Design review of a minibinder against a thioredoxin family protein

The starting design is a 67-residue helical minibinder that rests its first two helices against a thioredoxin family protein from Pseudomonadota. All structures and effects described here come from computation, and none has been measured in an experiment.

Target sequence, possibly one domain of the full protein: MPTETPELFKDFSAPSLVLPGVDGSSVDLYESINRHQPKAFLVMFICNHCPYVKAILTKLVIEGQKLSKAGIPIFAICSNDAEEYPEDSFENMKLIAARYKFPFPYLRDETQKVAKDFGAVCTPDFFGFNSHKILKYRGRLDDSGKIYKEGGKSELTEAMIEIAQTGTYKKPQIPSIGCSIKWKNP

Starting binder sequence: QSPSEEEFEIKFDALMGYIEILQDFRENGSAGNEEEYRQLLQNIPDLLKEFASNEEGREFFIRKLAQ

The two are predicted to dock like this:
């Protein structure tokens, strides 16, 4: 059974994080958003092995390029237990990021503390925040199963742009579905 | 133009993802996810055509199936 993301909690504030990226950098979320002062930002939980991520990853990269050009930074995180699921190893994260030409950092949450702090439940799980670090979007990328073609529309992209413009998003949000995060000590 | 080896790898990953999700729906049902199920049934033939459209794609696909 795939896992669906929950509805938004009331005014959830983005937790801090400092995680290693596949490019060898250390990424500090709060330092980045304080320095760049974006009007919206996206934190998303993905992994390498999940078929739900594989099915959308090309489109996710294309939409990520659009969001980056709109001044909306994105932070992708893999939190899965890589001992049980070796495909989710940091080395394979490097391979996937290079293969797909990720336009955003891909970060390793080895302790799984960041996934727990965000309340992430599956991959993909998208957390769209406004300029005040308040969660305003917790929905899917788009209607799942579509192969990206030029001119396609994305509910996530629409939401993030509206959040950047207005600080909120009032349309219905359809849950993301994916594989449960693979916890080290369930 | 023919996709590169890396582009075929990406398309193959997407195809495998769709097939695995379709199998999960067939085994566990698609109640509450009927639109997603219908989209998967439309996407798989379209993606297969991308491999079938040129000699390099067909050779790539055969190589992957032999693994």
């Amino acid at each position: 059974m795939p896992t669906e993301t929950p509805e938004l909690f009331k005014d959830f504030s983005a937790p801090s994080l400092v995680l290693p990226g596949v490019d060898g950098s250390s990424v500090d979320l709060y330092e980045s958003i304080n320095r760049h002062q974006p009007k919206a930002f996206l934190v998303m939980f993905i992994c390498n092995h999940c078929p739900y991520v594989k099915a959308i990853l090309t489109k996710l990269v294309i939409e990520g390029q659009k969001l980056s050009k709109a001044g909306i930074p994105i932070f992708a995180i893999c939190s899965n237990d890589a001992e049980e699921y070796p495909e989710d190893s940091f080395e394979n994260m490097k391979l996937i990021a290079a293969r797909y030409k990720f336009p955003f950092p891909y970060l390793r949450d080895e302790t799984q503390k960041v996934a727990k702090d965000f309340g992430a439940v599956c991959t993909p799980d998208f957390f769209g925040f406004n300029s005040h670090k308040i969660l305003k979007y917790r929905g899917r990328l788009d209607d799942s199963g579509k192969i990206y073609k030029e001119g396609g529309k994305s509910e996530l992209t629409e939401a993030m742009i509206e959040i950047a413009q207005t600080g909120t998003y009032k349309k219905p949000q359809i849950p993301s579905i994916g594989c449960s995060i693979k916890w080290k000590n369930p | 133009q023919s996709p590169s080896e890396e582009e075929f790898e990406i398309k193959f990953d997407a195809l495998m993802g769709y097939i695995e999700i379709l199998q999960d729906f067939r085994e566990n049902g698609s109640a509450g996810n009927e639109e997603e199920y219908r989209q998967l049934l439309q996407n798989i033939p379209d993606l297969l055509k991308e491999f079938a459209s040129n000699e390099e794609g067909r050779e790539f696909f055969i190589r992957k199936l032999a693994q």

Binder helix 1 supplies most of the interface. Near its beginning, Glu6, Glu9 and Ile10 lie against target Arg99, with Ile10 also reaching Tyr100. Binder Asp13 forms a salt bridge with Arg99 and a hydrogen bond to Tyr100. Further along, binder Tyr18 hydrogen bonds to the backbone of target Ala55 and contacts Gly145 and Ile147. Binder Glu20 and Ile21 meet target Pro51, Ile21 also touches Tyr52, and binder Asn28 reaches target Met1.

On binder helix 2, Glu36 pairs with target Arg140, while Gln39 and Asn43 sit against the target loop containing Gly145 and Lys146. Each round mutates the parent sequence, meaning the best design so far, and is compared with it.

Round 1. D13N is expected to weaken the complex with the target. In the parent, Asp13 on helix 1 engages both target Arg99 and Tyr100, whereas the variant cannot be placed on the target with confidence. Asparagine is about the same size and can still hydrogen bond, but it has no charge. The likely loss is therefore the salt bridge to Arg99, and Asp13 stays.

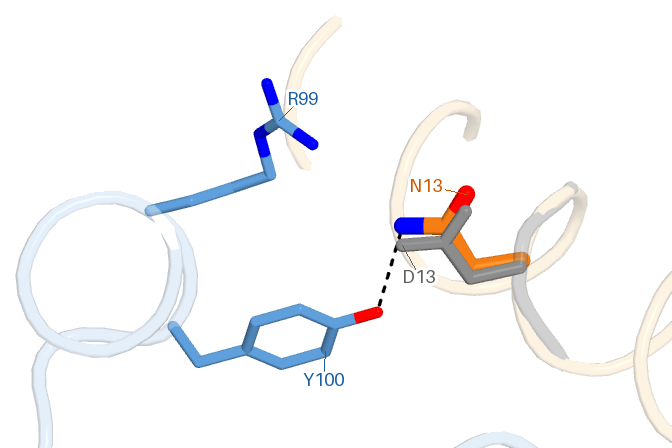
D13N beside target Arg99 and Tyr100, with the old side chain in gray, the new one in orange and target residues in blue. Here and below, any dashes link polar atoms that lie close in one sampled model; only those that persist from model to model count as bonds in the text.

Round 2. Following D24N, Q39R and N43D, the binder is predicted to hold the target less tightly. Asp24 on helix 1 only grazes target Met1, Pro2 and Tyr52. On helix 2, Gln39 rests on target Gly145, and Asn43 hydrogen bonds to that residue's backbone and touches Lys146. The variant has no dependable pose. Aspartate cannot donate a hydrogen bond as asparagine can, and an arginine near Lys146 may be repelled, but these effects cannot be separated. None of the mutations is kept.

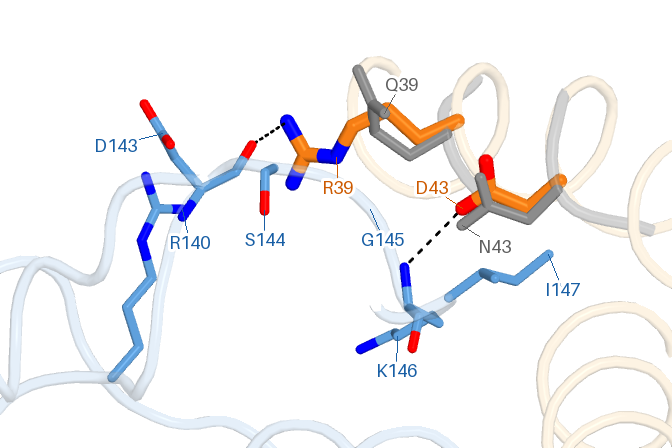
Q39R and N43D with target Arg140 and the stretch from Asp143 to Ile147.

Round 3. Consider I21Y with L47V. Relative to the parent sequence, predicted affinity is lowered. Ile21 on helix 1 fits against target Pro51 and Tyr52, while Leu47 on helix 2 makes no lasting target contact. With both changed, the binder's placement becomes uncertain. Tyrosine may be too large for the space by Pro51, although valine could also loosen the binder's own packing. The parent is retained.

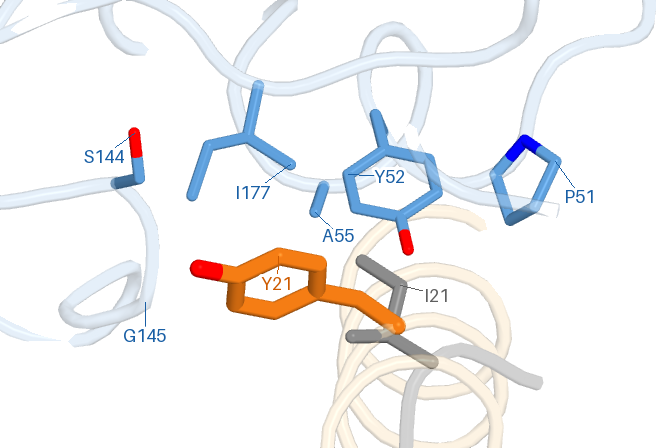
I21Y among target Pro51, Tyr52, Ala55, Ser144, Gly145 and Ile177.

Round 4. If G17P and E20L are introduced, binding is expected to weaken. Both sites are on helix 1, where Gly17 brushes target Pro51 and Lys54, and Glu20 leans on Pro51. No reliable arrangement emerges for the variant. Proline lacks a backbone amide hydrogen and tends to kink a helix, so it is the more plausible culprit, though leucine is not tested separately. Both are dropped.

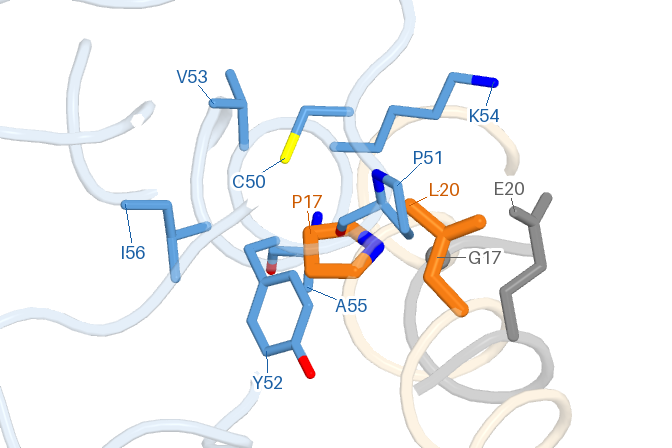
G17P and E20L, overlaid on the parent's pose, with target Cys50 through Ile56.

Round 5. E9S together with I21V is expected to make the complex less stable. These helix 1 residues serve different patches: Glu9 lies against target Arg99, and Ile21 against Pro51 and Tyr52. Both replacements are shorter, and the model no longer settles on a pose. Lost surface contact at either site could explain this, as could the loss of negative charge near Arg99. The parent is unchanged.

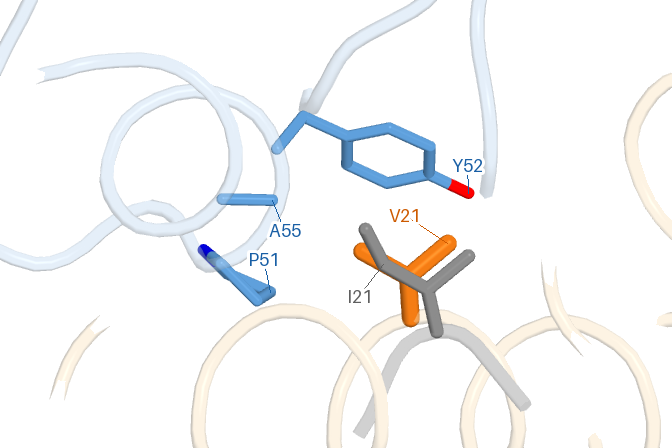
I21V next to target Pro51, Tyr52 and Ala55.

Round 6. With G17A, the binder is predicted to bind more tightly. Where glycine makes only glancing contact with target Pro51 and Lys54, the alanine methyl group nestles against both and also reaches Ala55. It appears to fill a small gap between the helices. Alanine also favors helical structure more than glycine does, which may steady helix 1. G17A enters the parent sequence.

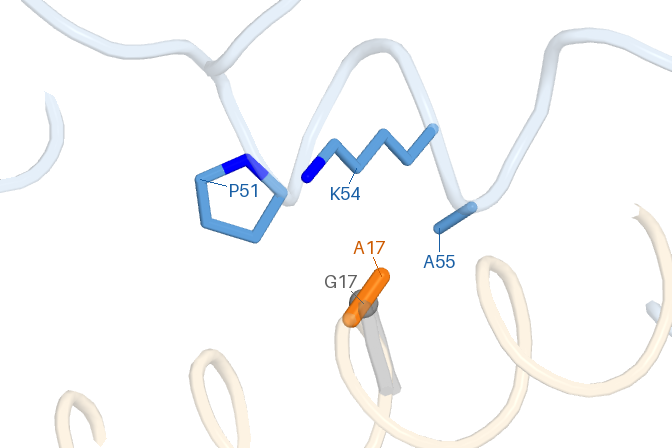
G17A facing target Pro51, Lys54 and Ala55.

Round 7. Consider E36D, L40Y and F61L, which together raise the predicted affinity. On helix 2, Leu40 has no steady target contact, but Tyr40 reaches target Ser144. Shortening Glu36 gives up its salt bridge with target Arg140 and its contact with Gly145, and leaves Asp36 near the like charge of target Asp143. Position 61, on helix 3, stays clear of the target, and binder Glu9 loses its contact with Arg99. The tyrosine may outweigh these apparent costs, but the contacts do not fully explain the gain. All three mutations carry forward.

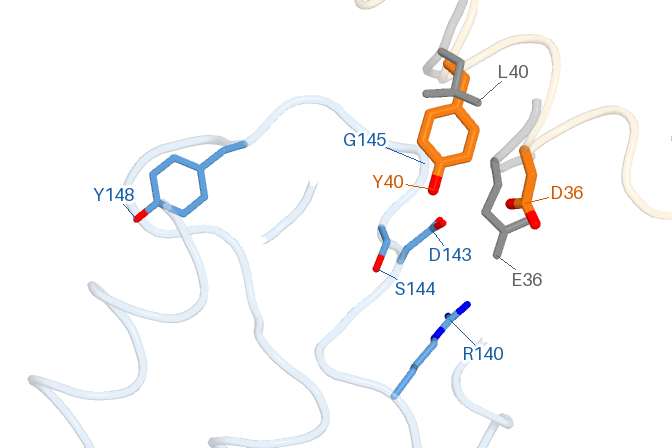
E36D and L40Y with target Arg140, Asp143, Ser144, Gly145 and Tyr148.

Round 8. If Y18F and G32F are introduced, binding is expected to improve. In this parent, Tyr18 on helix 1 contacts only target Ala55, whereas Phe18 also meets Gly145 and Tyr148. Removing the hydroxyl may let the ring settle further into these largely nonpolar surroundings. Loop position 32 shows no consistent target contact before or after.

The wider interface shifts as well. Binder Lys11 and Asp36 gain salt bridges with target Glu150 and Lys146, respectively, and binder Ala14 meets Tyr148. Contacts from binder Asp24 to target Pro2, Gln39 to Gly145 and Tyr40 to Ser144 disappear. Neither mutation can take sole credit, and both join the parent.

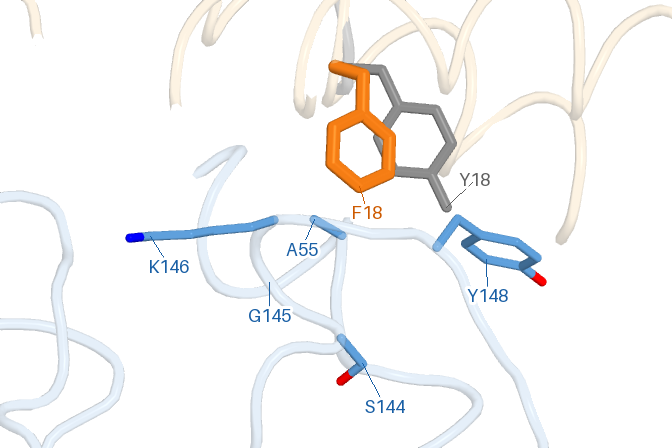
Y18F with target Ala55, Ser144, Gly145, Lys146 and Tyr148.

Round 9. A17Y with Q39T is expected to weaken the complex greatly. Ala17 sits close against target Pro51, Lys54 and Ala55, and Gln39 now contacts target Ile147. The variant has no trustworthy pose. A site that suits a methyl group probably cannot accept a tyrosine ring, and the shorter, branched threonine may also fit helix 2 poorly. Neither is adopted.

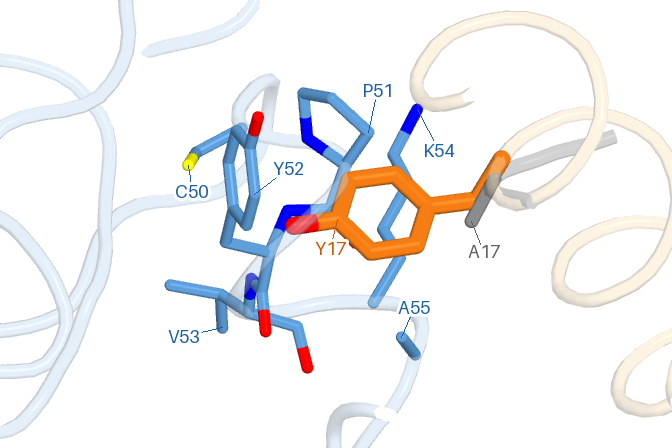
A17Y, overlaid on the parent's pose, against target Cys50 through Ala55.

Round 10. Following E20M and F25I, tighter binding is predicted. Both lie on helix 1. Met20 contacts target Pro51 just as Glu20 does, and position 25 has no stable target contact in either form. A flexible, nonpolar methionine plausibly suits the proline ring better than a charged glutamate. The contact partners are unchanged, however, and Ile25 could contribute through the binder's fold. Both mutations are kept.

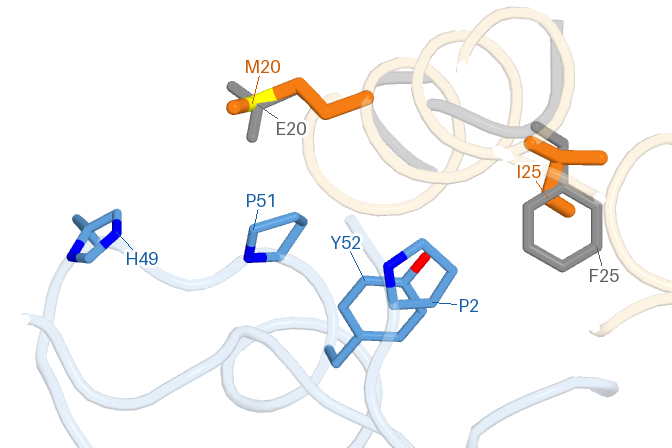
E20M and F25I with target Pro2, His49, Pro51 and Tyr52.

Round 11. Consider A14F with I21V. Predicted affinity falls far below that of the parent sequence. On helix 1, Ala14 lies against target Tyr148 and Ile21 against Pro51 and Tyr52, and the variant cannot be positioned reliably. Phenylalanine may crowd Tyr148 while valine leaves a gap by Pro51. I21V also appears in round 5, which makes it suspect, but it has a partner each time. Ala14 and Ile21 remain.

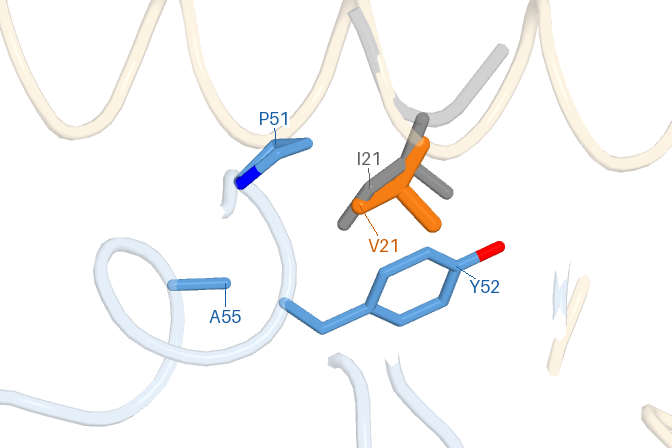
I21V beside target Pro51, Tyr52 and Ala55.

Round 12. If A31R, Y40A and K64M are introduced, binding is expected to weaken sharply. Neither Ala31 in the loop nor Lys64 on helix 3 touches the target consistently, while Tyr40 now rests against target Lys146. The variant's pose is unresolved. Removing the ring is the most direct change to the interface, though this round cannot assign the cause. The parent stands.

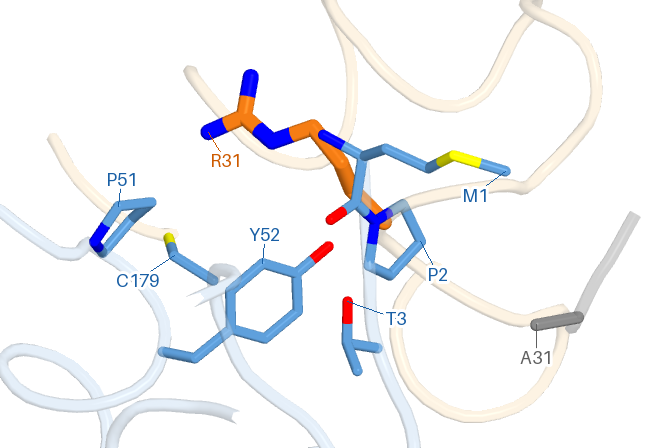
A31R, overlaid on the parent's pose, with target Met1, Pro2, Thr3, Pro51, Tyr52 and Cys179.

Round 13. The combination of E9Q, A31R and Y40A is expected to leave the complex much weaker. Glu9 has only a marginal contact with target Arg99 by now, Ala31 has no steady partner, and Tyr40 again gives up the ring that meets Lys146. The binder's position is once more uncertain. Suspicion falls on A31R and Y40A, the mutations shared with round 12, and the variant is discarded.

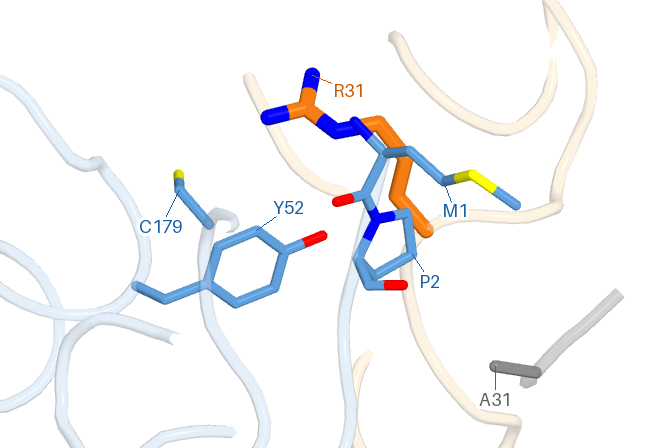
A31R, overlaid on the parent's pose, near target Met1, Pro2, Tyr52 and Cys179.

Round 14. With Y40A alone, the binder is predicted to bind far less tightly. Removing the ring that lies against target Lys146 is enough to leave no credible pose. This could account for rounds 12 and 13, so their other mutations remain unjudged. The starting design manages with leucine here and no steady target contact, which suggests that bulk at position 40 may also support the binder's own helices. Tyr40 stays.

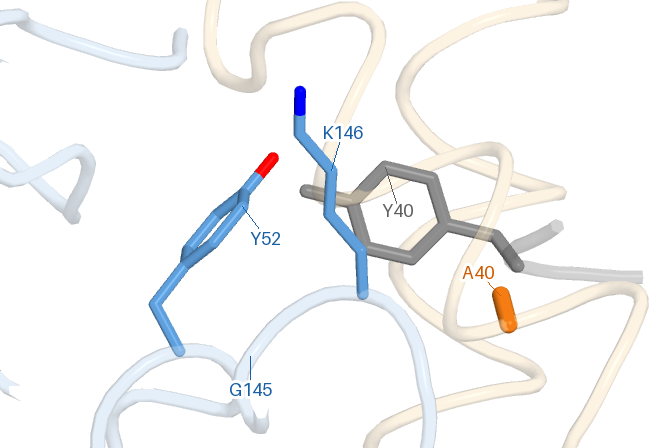
Y40A, overlaid on the parent's pose, with target Tyr52, Gly145 and Lys146.

Round 15. Consider E6F, E9Q and A17F, all on helix 1. Predicted affinity is greatly lowered. In the parent, Glu6 forms a salt bridge with target Lys101, Glu9 skims Arg99, and Ala17 fits against Pro51, Lys54 and Ala55. The variant finds no convincing placement. It removes acidic groups beside a basic patch and, as in round 9, puts a ring where space seems tight. Either could be responsible, and none of the mutations is retained.

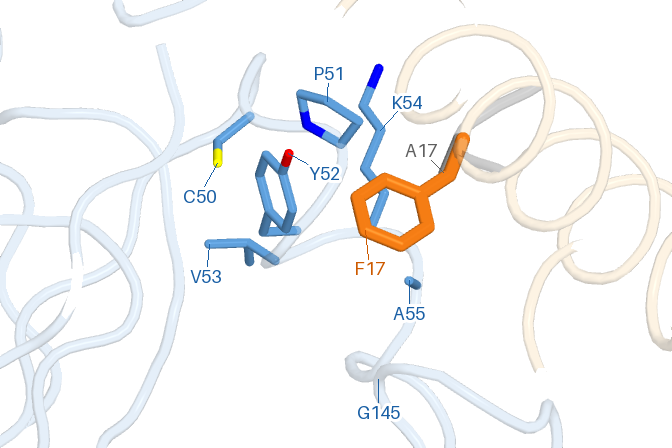
A17F, overlaid on the parent's pose, with target Cys50 through Ala55 and Gly145.

Round 16. If E6L, D13L and Q39F are introduced, binding is expected to become much weaker. Leucine can replace neither the Glu6 salt bridge to target Lys101 nor the Asp13 bonds to Arg99 and Tyr100. Phenylalanine also adds bulk where Gln39 meets target Ile147. No pose is well supported. Given round 1, losing the Asp13 charge is a likely contributor, and the parent is kept.

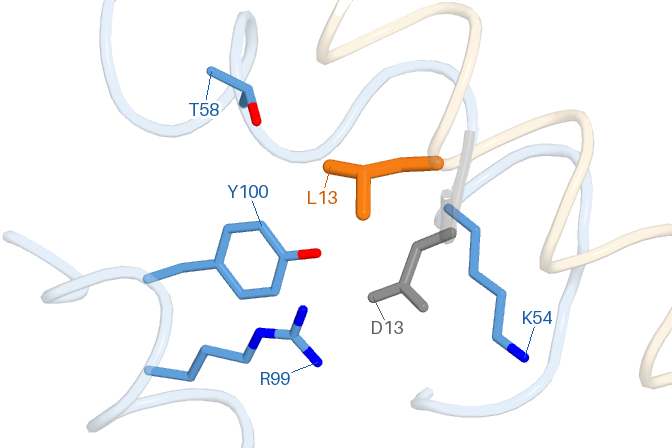
D13L with target Lys54, Thr58, Arg99 and Tyr100.

The best design is the one from round 10, carrying G17A, Y18F, E20M, F25I, G32F, E36D, L40Y and F61L. It is predicted to bind far better than the starting design, and its interface is modelled with confidence.

Final binder sequence: QSPSEEEFEIKFDALMAFIMILQDIRENGSAFNEEDYRQYLQNIPDLLKEFASNEEGREFLIRKLAQ

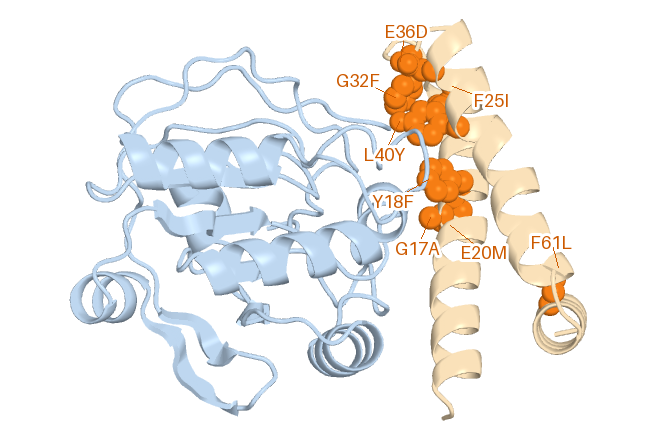
The whole final complex, with the target in pale blue, the binder in pale orange and side chains that differ from the start as orange spheres.

The predictions favor a binder whose first helix brings acidic residues to the target's basic patch. Asp13, paired with target Arg99 and Tyr100, has direct support from a single mutation, and it is flanked by Ile10 against the same residues and Glu6 against Lys101. Along the target surface from Pro51 to Ala55, they favor closely fitted nonpolar side chains: a small alanine at binder position 17, with Phe18, Met20 and Ile21 around it. Of these, only the gain from Ala17 is isolated.

At the target loop from Gly145 to Tyr148, the predictions favor a bulky residue at binder position 40, with Tyr40 and the acidic Asp36 both meeting Lys146. In the final model, binder Gln39 touches Ile147, Asn43 hydrogen bonds to the loop's backbone, and Ala14 and Leu47 lie against Tyr148. At the rim, binder Asp24 hydrogen bonds to target Met1 and Tyr52, Asn28 touches Met1, and Phe32 reaches Ile177.

The clearest changes to avoid are neutralizing Asp13 and cutting Tyr40 back to alanine. Proline or an aromatic ring at position 17, phenylalanine at 14, and valine or tyrosine at 21 also look unfavorable in the predictions, although each is seen only alongside other mutations.